# Designing an antibody Fv against Aerococcus thioredoxin

The target is the thiol reductase thioredoxin from Aerococcus: MTDYTFQDFVDRAEEWQAGQALDAIHSDQSYYVFLGRPTCGFCRRFVPKLTAAMERTGQAVYYVDSSNGLDPALRNLRERGEVYTVPSLVKLGQGQIYNFRADSSDSQESIEGYLES

The starting Fv, numbered sequentially along each chain: VH: DVQLQESGPSLVKPSQTLSLTCSVTGDSVSSGSWSWIRKFPGNRLEYMGYVNFLGGAFYNPSLKSRISITRDTSKNQYYLDLNSVTTEDTATYYCANDYLSYWGQGTLVTVSA VL: DIVLTQSPATLSVTPGNSVSLSCRASQSDDYYAHWYQQKSHESPRLLIKATDRLNSGIPSRFSGSGSGTDFTLSINSVETEDFGMYFCQQFVESGATFGGGTKLEIK

This is the structural model for those sequences.
Amino acid sequence: MTDYTFQDFVDRAEEWQAGQALDAIHSDQSYYVFLGRPTCGFCRRFVPKLTAAMERTGQAVYYVDSSNGLDPALRNLRERGEVYTVPSLVKLGQGQIYNFRADSSDSQESIEGYLES
Amino acid sequence: DVQLQESGPSLVKPSQTLSLTCSVTGDSVSSGSWSWIRKFPGNRLEYMGYVNFLGGAFYNPSLKSRISITRDTSKNQYYLDLNSVTTEDTATYYCANDYLSYWGQGTLVTVSA
Amino acid sequence: DIVLTQSPATLSVTPGNSVSLSCRASQSDDYYAHWYQQKSHESPRLLIKATDRLNSGIPSRFSGSGSGTDFTLSINSVETEDFGMYFCQQFVESGATFGGGTKLEIK
Repeated sequence: MTDYTFQDFVDRAEEWQAGQALDAIHSDQSYYVFLGRPTCGFCRRFVPKLTAAMERTGQAVYYVDSSNGLDPALRNLRERGEVYTVPSLVKLGQGQIYNFRADSSDSQESIEGYLES
Repeated sequence: DVQLQESGPSLVKPSQTLSLTCSVTGDSVSSGSWSWIRKFPGNRLEYMGYVNFLGGAFYNPSLKSRISITRDTSKNQYYLDLNSVTTEDTATYYCANDYLSYWGQGTLVTVSA
Repeated sequence: DIVLTQSPATLSVTPGNSVSLSCRASQSDDYYAHWYQQKSHESPRLLIKATDRLNSGIPSRFSGSGSGTDFTLSINSVETEDFGMYFCQQFVESGATFGGGTKLEIK
């Protein structure tokens, strides 16, 4: 049973500014990025399962805080990744960004599947 | 170019299961999420649900477990099953991609005795 | 649940005039609205994505704006091919929701 909080996730994830995520799209490596915010109830449902999935898979996940909807870099990132709702999990790098269409009702096993993809 | 095409019966009797197929070309069903939408007489659109790239499905709560959306990645198709239909399920049914930017042409399904 | 309320239900316009169509969301949790045109016997056609981004192949007389709960589709100098239904849409966790539509018709 997971008992992770949103803060537990934040403590385990490396937080990026949206501009860092945009830059990482051009990297030779791929990165898994969670977009969300602590005031979002759906995000708070998703994040404990995401944190448990990170522990089980060993996959690093980066965090972009979606709280500032007026941030031009965040808007750009969300438009490129077709991130219209949060919580959202994307894979980016190698010139690409892929949105898994994660949903707060996803099981931990489904989230593990995203992180292994 | 992504193209979607609905197929299935145009007439279904009440209490039967409405079953539709969406055939996808120009993209792989296994790499994205795929939706069903319907339009009732009177121009009301209703999002019905989607199947994701792992084959998990998510449904509009108003359809009360009567709905099933599945896929067959080997045929590059995905499917709608709507159980226990009534005349209120008469609508034009559309398949669409996960961002609703590509739509099939739609198929009218009439539920009538 | 998010409810999208479109107004007016019907808008009569003489070709060449400009119009604005309204969409109001019941909650302000989403930053984006998308707009679709549907003519008789056709599938919906995406016009505006992410509130103000014109979709590829859509004439520049269409534009979108808004924030929070209030969104607008504007058509500058309506042409005869523009008559039909217009829907706003938002993505939600369980998929998507649509407004009730505005019918644009010749005056």

All structures and binding outcomes here are computational estimates, and none has been measured.

## Around target Arg101 and Tyr114

The first mutant changes heavy-chain aspartate 98 to glutamate and light-chain tyrosine 31 to asparagine, and is a much poorer predicted binder than the start. Heavy-chain Asp98 only grazes target Arg101, and light-chain Tyr31 has no consistent partner. The mutant cannot be placed reliably on the target, so contacts leave the loss unexplained.

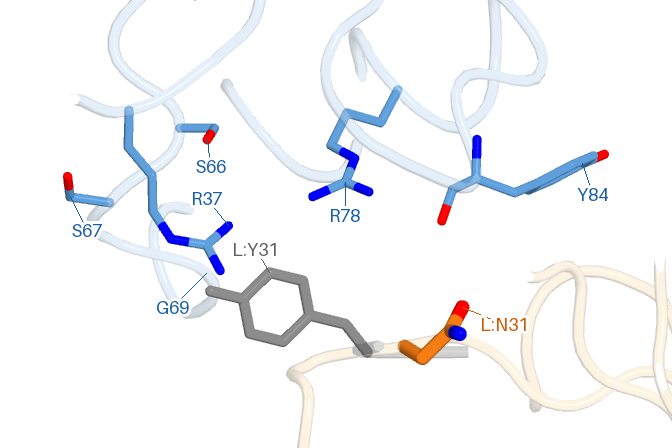
Light-chain tyrosine 31 (gray) to asparagine (orange), with target residues including Arg37, Arg78 and Tyr84 in blue. These views use one predicted model apiece and draw its polar contacts as dashes; only those that persist from model to model count as bonds in the text.

Pairing heavy-chain aspartate 98 to glutamate with heavy-chain serine 33 to alanine comes out behind in the prediction. Both original residues lightly touch target Arg101, and the new placement is uncertain. The longer glutamate may fit badly, but it is never tested alone.

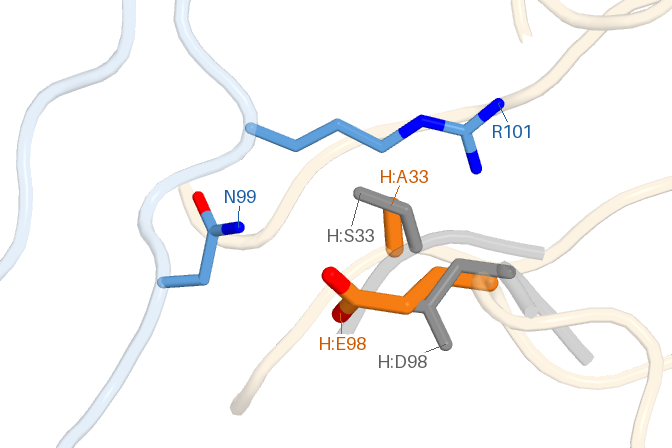
Heavy-chain aspartate 98 to glutamate and serine 33 to alanine, beside target Asn99 and Arg101.

Heavy-chain leucine 54 to proline with light-chain tyrosine 31 to tryptophan is expected to reduce affinity sharply. The leucine rests against Gly113 and Tyr114 in a target helix. Proline could shrink that contact or bend the loop, though no dependable structure emerges to check this.

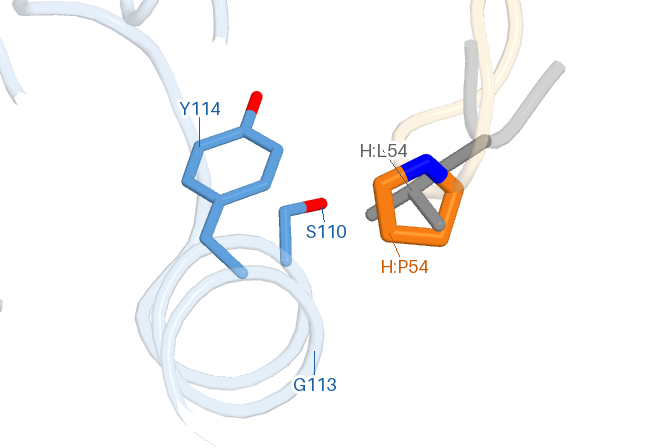
Heavy-chain leucine 54 to proline, near target Ser110, Gly113 and Tyr114.

## Target Tyr84 and the flanking contacts

Changing heavy-chain tyrosine 99 to serine and light-chain histidine 34 to tryptophan gives a far poorer predicted binder. Both original rings lie against target Tyr84, and the tyrosine also meets target Glu82 and Arg101. The mutant has no clear binding mode, perhaps because serine leaves a gap or tryptophan crowds the site.

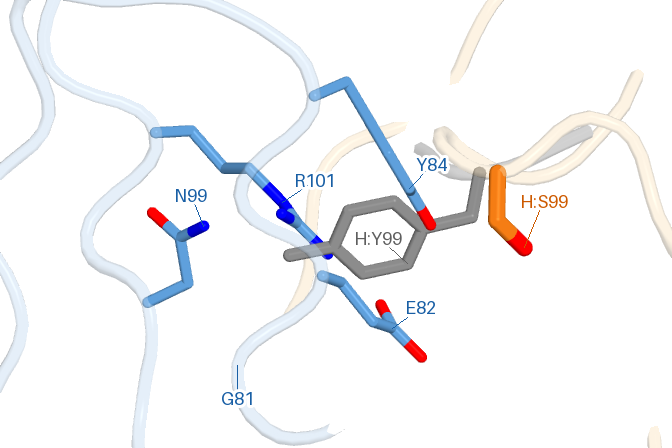
Heavy-chain tyrosine 99 to serine, with target Glu82, Tyr84 and Arg101.

With light-chain aspartate 29 to lysine and arginine 53 to tyrosine, the Fv falls far behind in the prediction. The aspartate has no regular contact, but the arginine forms a salt bridge with target Glu79, despite nearby target Arg75. Tyrosine cannot supply that charge, which may be why no convincing complex appears.

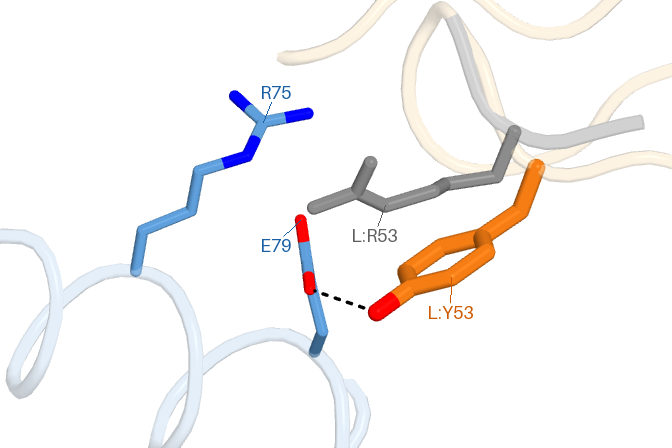
Light-chain arginine 53 to tyrosine, beside target Arg75 and Glu79.

Light-chain tyrosine 32 to proline plus glutamate 93 to glycine is expected to reduce affinity greatly. The tyrosine leans on target Tyr84, while the glutamate touches target Phe42 and hydrogen-bonds to the side chain and backbone of target Ser104. The new geometry is unresolved, but neither replacement seems able to reproduce those contacts.

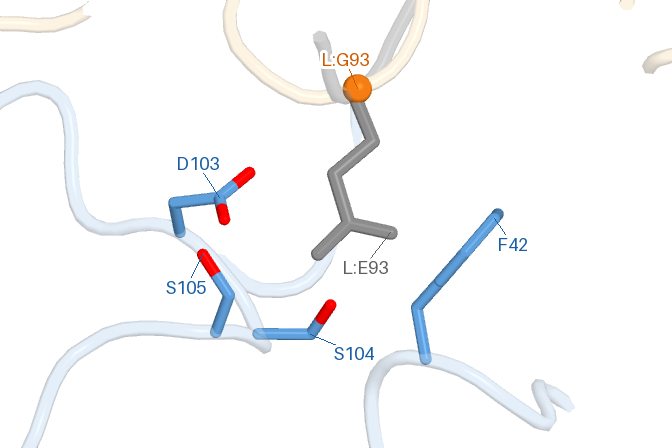
Light-chain glutamate 93 to glycine, with target Phe42, Asp103 and Ser104.

Heavy-chain tyrosine 99 to histidine, together with light-chain aspartate 30 to histidine, makes a much poorer predicted binder. The aspartate only skims target Tyr84 and Thr85. A smaller ring at heavy-chain 99 may not span the tyrosine's partners, although the model is too uncertain to show it.

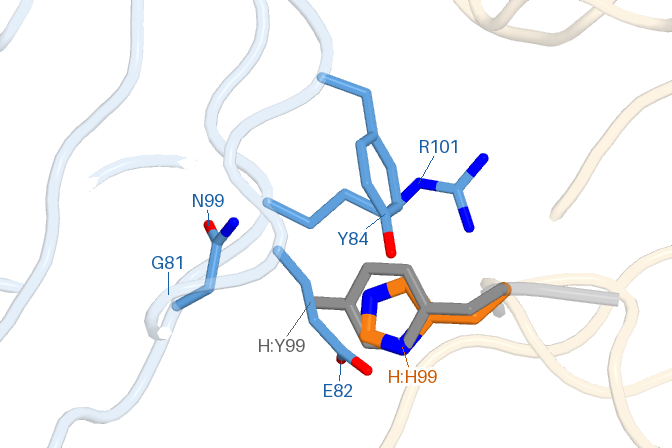
Heavy-chain tyrosine 99 to histidine, among target Glu82, Tyr84 and Arg101.

A mutant carrying heavy-chain glycine 32 to arginine and light-chain alanine 50 to arginine lands far behind in the prediction. The glycine brushes target Tyr98, and the alanine brushes target Arg75, Glu79 and Tyr84. No reliable placement is found, possibly because one or both sites lack room for arginine.

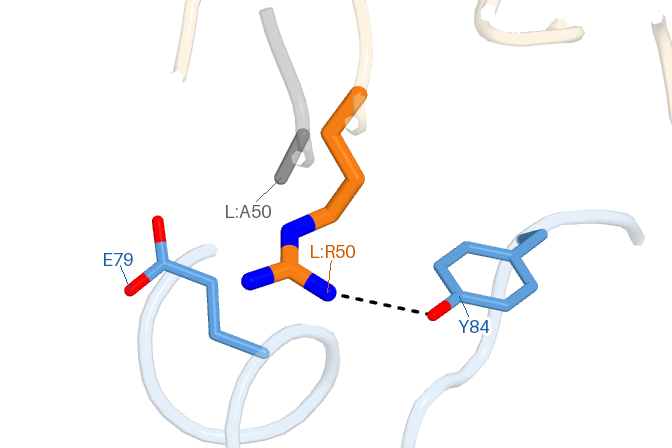
Light-chain alanine 50 to arginine, near target Glu79 and Tyr84.

Light-chain tyrosine 31 to glutamine with phenylalanine 91 to tyrosine yields a better predicted binder, and both mutations carry forward as the working design. Light-chain Gln31 gains a faint contact with target Tyr84, and the ring at light-chain 91 stays against that same residue. The added hydroxyl may suit the polar surroundings, but these small contact changes do not single out either mutation.

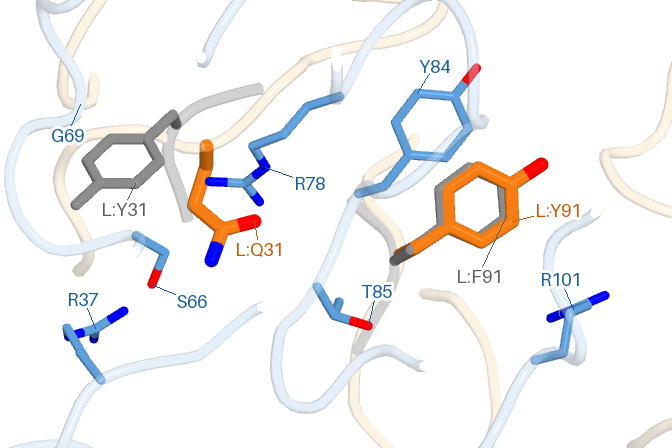
Light-chain phenylalanine 91 to tyrosine and tyrosine 31 to glutamine, with target Arg78, Tyr84, Thr85 and Arg101.

## CDR-H2 and the target stretch from Tyr98 to Asp106

Heavy-chain phenylalanine 53 to asparagine with phenylalanine 58 to tyrosine is expected to enhance affinity, and both join the working design. Heavy-chain Phe53 lies against target Tyr98, Phe100, Tyr114 and Ser117; asparagine keeps only Tyr98 but hydrogen-bonds to it. Heavy-chain Tyr58 retains the ring's contacts with target Asp103 and Asp106 and adds hydrogen bonds to target Asp106 and Tyr114. Together, the new polar contacts seem to outweigh the lost packing.

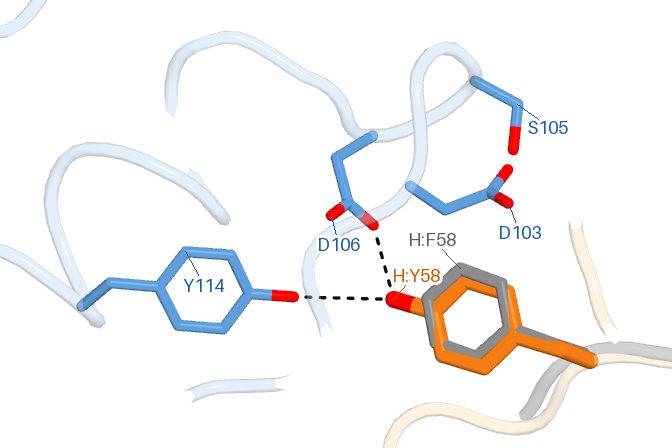
Heavy-chain phenylalanine 58 to tyrosine, beside target Asp103, Asp106 and Tyr114.

Heavy-chain tyrosine 50 to glutamine plus light-chain tyrosine 91 to glutamate comes out far behind the working design in the prediction. Heavy-chain Tyr50 sits against target Arg101 and hydrogen-bonds to its backbone, while light-chain Tyr91 supports target Tyr84. The mutant has no trustworthy orientation, plausibly because flexible polar side chains replace rings poorly here.

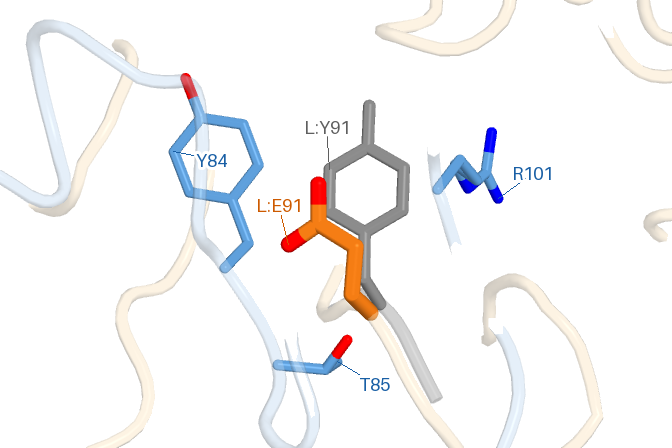
Light-chain tyrosine 91 to glutamate, overlaid on the working design's pose, with target Tyr84, Thr85 and Arg101.

Mutating heavy-chain glycine 32 to alanine and tyrosine 58 to lysine leaves predicted binding about level, and neither is kept. Alanine, like glycine, just reaches target Tyr98. Lysine trades the tyrosine's hydrogen bonds for salt bridges with target Asp103 and Asp106 and a hydrogen bond to the backbone of target Arg101. This acidic patch appears to accept either a hydroxyl or a positive charge.

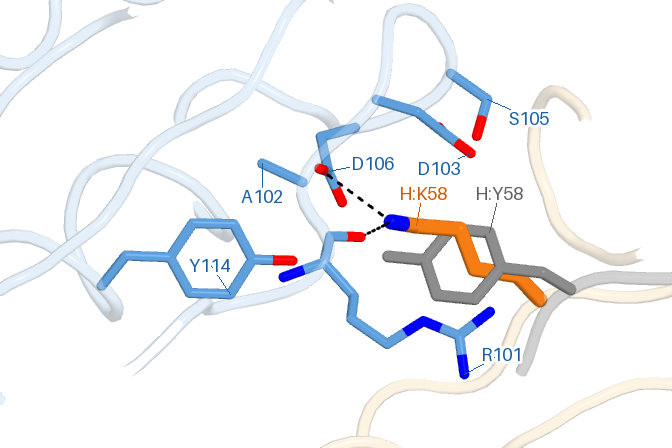
Heavy-chain tyrosine 58 to lysine, with target Arg101, Asp103, Asp106 and Tyr114.

## CDR-H3 and the surrounding loops

Heavy-chain tyrosine 99 to phenylalanine with light-chain tyrosine 32 to proline is a poorer predicted binder. Phenylalanine preserves the packing but loses the working design's hydrogen bonds to target Asn99 and the backbone of target Glu82. Proline gives up target Arg78 and scarcely reaches target Tyr84. Light-chain Gln31 gains target Thr85, and light-chain Asp52 escapes the like charge of target Glu79, apparently without making up the difference.

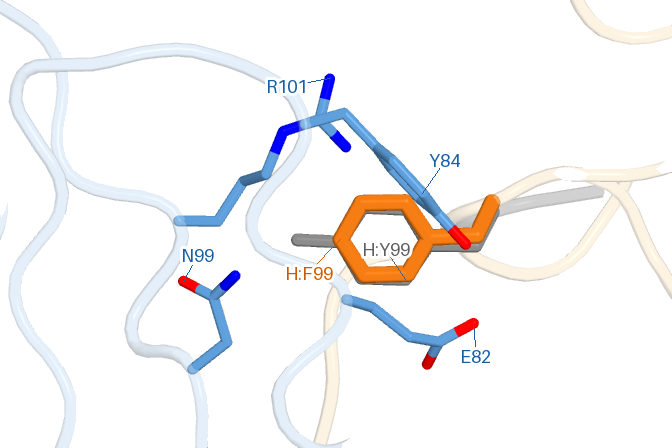
Heavy-chain tyrosine 99 to phenylalanine, with target Glu82, Tyr84, Asn99 and Arg101.

Changing heavy-chain tyrosine 50 to methionine and aspartate 98 to alanine is expected to reduce affinity severely. In the working design both hold target Arg101, the tyrosine through a backbone hydrogen bond and the aspartate through a salt bridge. The nonpolar replacements probably forfeit both, though their positions cannot be modelled reliably.

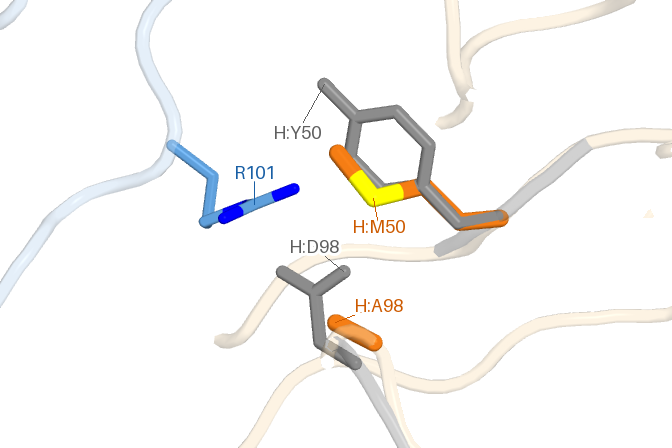
Heavy-chain tyrosine 50 to methionine and aspartate 98 to alanine, around target Arg101.

With heavy-chain tyrosine 99 to leucine and light-chain glutamate 93 to glycine, the mutant drops far behind in the prediction. No well-defined complex results. Leucine lacks the ring and hydroxyl, and glycine has no side chain to offer target Ser104, so two separate patches probably suffer.

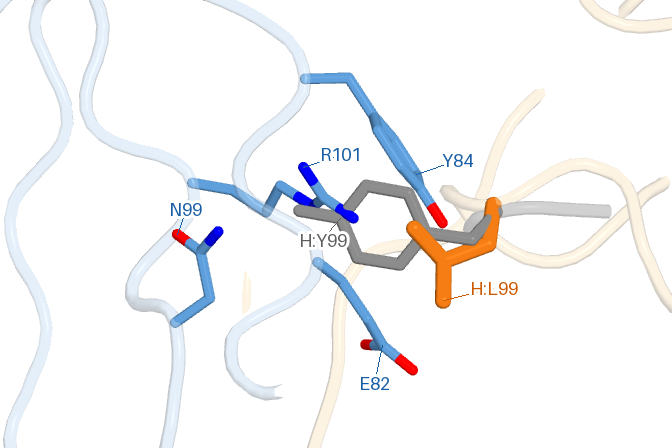
Heavy-chain tyrosine 99 to leucine, near target Glu82, Tyr84, Asn99 and Arg101.

Heavy-chain tyrosine 99 to glutamine plus light-chain aspartate 52 to isoleucine gives a poorer predicted binder. Glutamine still touches and hydrogen-bonds to target Glu82 but loses target Tyr84, Asn99 and Arg101. Isoleucine drops the salt bridge to target Arg75, and light-chain Arg53 no longer rests on target Glu79. Any of these losses could contribute.

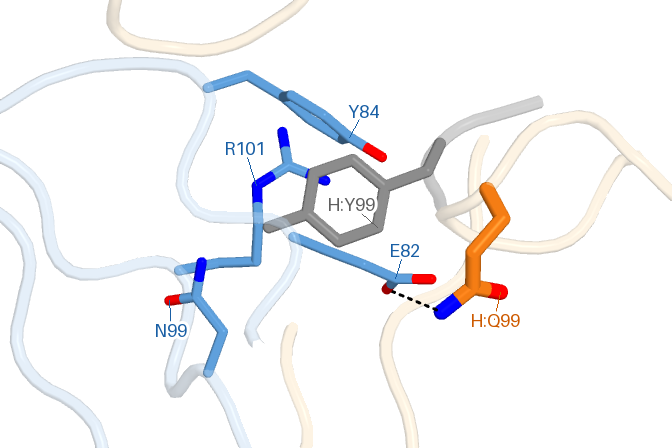
Heavy-chain tyrosine 99 to glutamine, beside target Glu82, Tyr84, Asn99 and Arg101.

Light-chain tyrosine 32 to phenylalanine with glutamate 93 to valine is expected to reduce affinity substantially. Phenylalanine keeps target Arg78 and Tyr84 and adds target Arg75 and Glu79. Valine keeps target Phe42 but loses the hydrogen bonds to target Ser104. Elsewhere, heavy-chain Tyr50 and Tyr58 lose their hydrogen bonds to target Arg101 and Tyr114 respectively, and heavy-chain Asn53 loses its packing against target Tyr98, suggesting a shift across the interface.

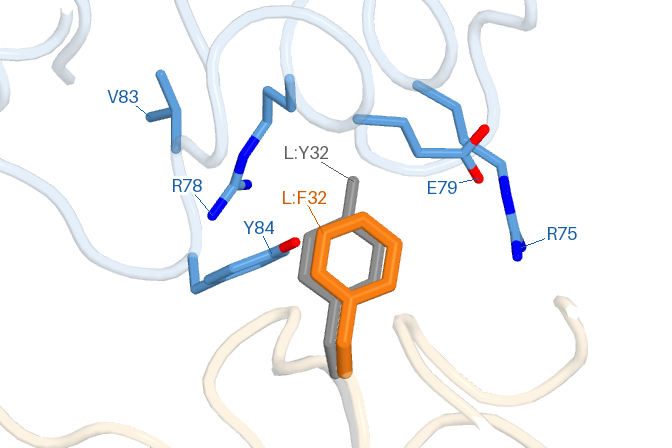
Light-chain tyrosine 32 to phenylalanine, with target Arg75, Arg78, Glu79 and Tyr84.

## The whole interface

The best design combines light-chain tyrosine 31 to glutamine and phenylalanine 91 to tyrosine with heavy-chain phenylalanine 53 to asparagine and phenylalanine 58 to tyrosine. It is a far better predicted binder than the start, with moderate confidence in its modelled interface.

Its sequence is: VH: DVQLQESGPSLVKPSQTLSLTCSVTGDSVSSGSWSWIRKFPGNRLEYMGYVNNLGGAYYNPSLKSRISITRDTSKNQYYLDLNSVTTEDTATYYCANDYLSYWGQGTLVTVSA VL: DIVLTQSPATLSVTPGNSVSLSCRASQSDDQYAHWYQQKSHESPRLLIKATDRLNSGIPSRFSGSGSGTDFTLSINSVETEDFGMYFCQQYVESGATFGGGTKLEIK

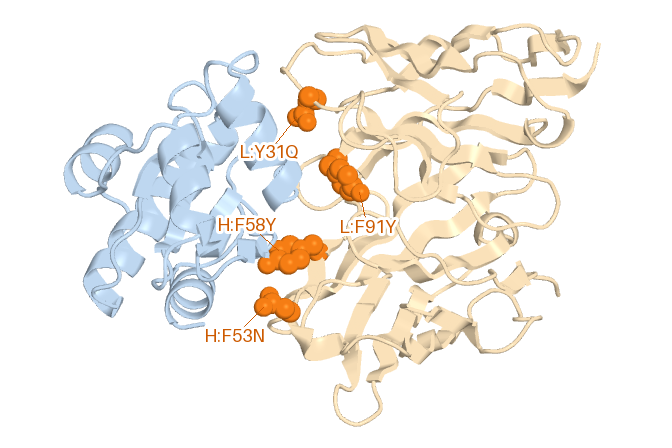
The whole complex, with the target pale blue, the Fv pale orange and the side chains that differ from the start as orange spheres.

The predictions favor a cluster of rings around target Tyr84: heavy-chain Tyr99 and light-chain Tyr32, His34 and Tyr91. At heavy-chain 99, tyrosine provides both packing and hydrogen bonds, and every mutant replacing it falls behind. Target Arg101 appears best served by heavy-chain Tyr50 and the short acidic Asp98, and target Ser104 by the hydrogen-bonding light-chain Glu93, even with target Asp103 close by.

In CDR-H2, they favor polar Asn53 facing target Tyr98, hydrophobic Leu54 against the target helix, and tyrosine or lysine at 58 facing target Asp103 and Asp106. Light-chain Asp52 and Arg53 seem worth keeping opposite target Arg75 and Glu79.

They discourage proline at heavy-chain 54 or light-chain 32, arginine at the small heavy-chain 32 and light-chain 50 sites, and removing hydrogen-bonding groups from the central contacts. Because every mutant carries two mutations, these preferences for single positions remain inferences.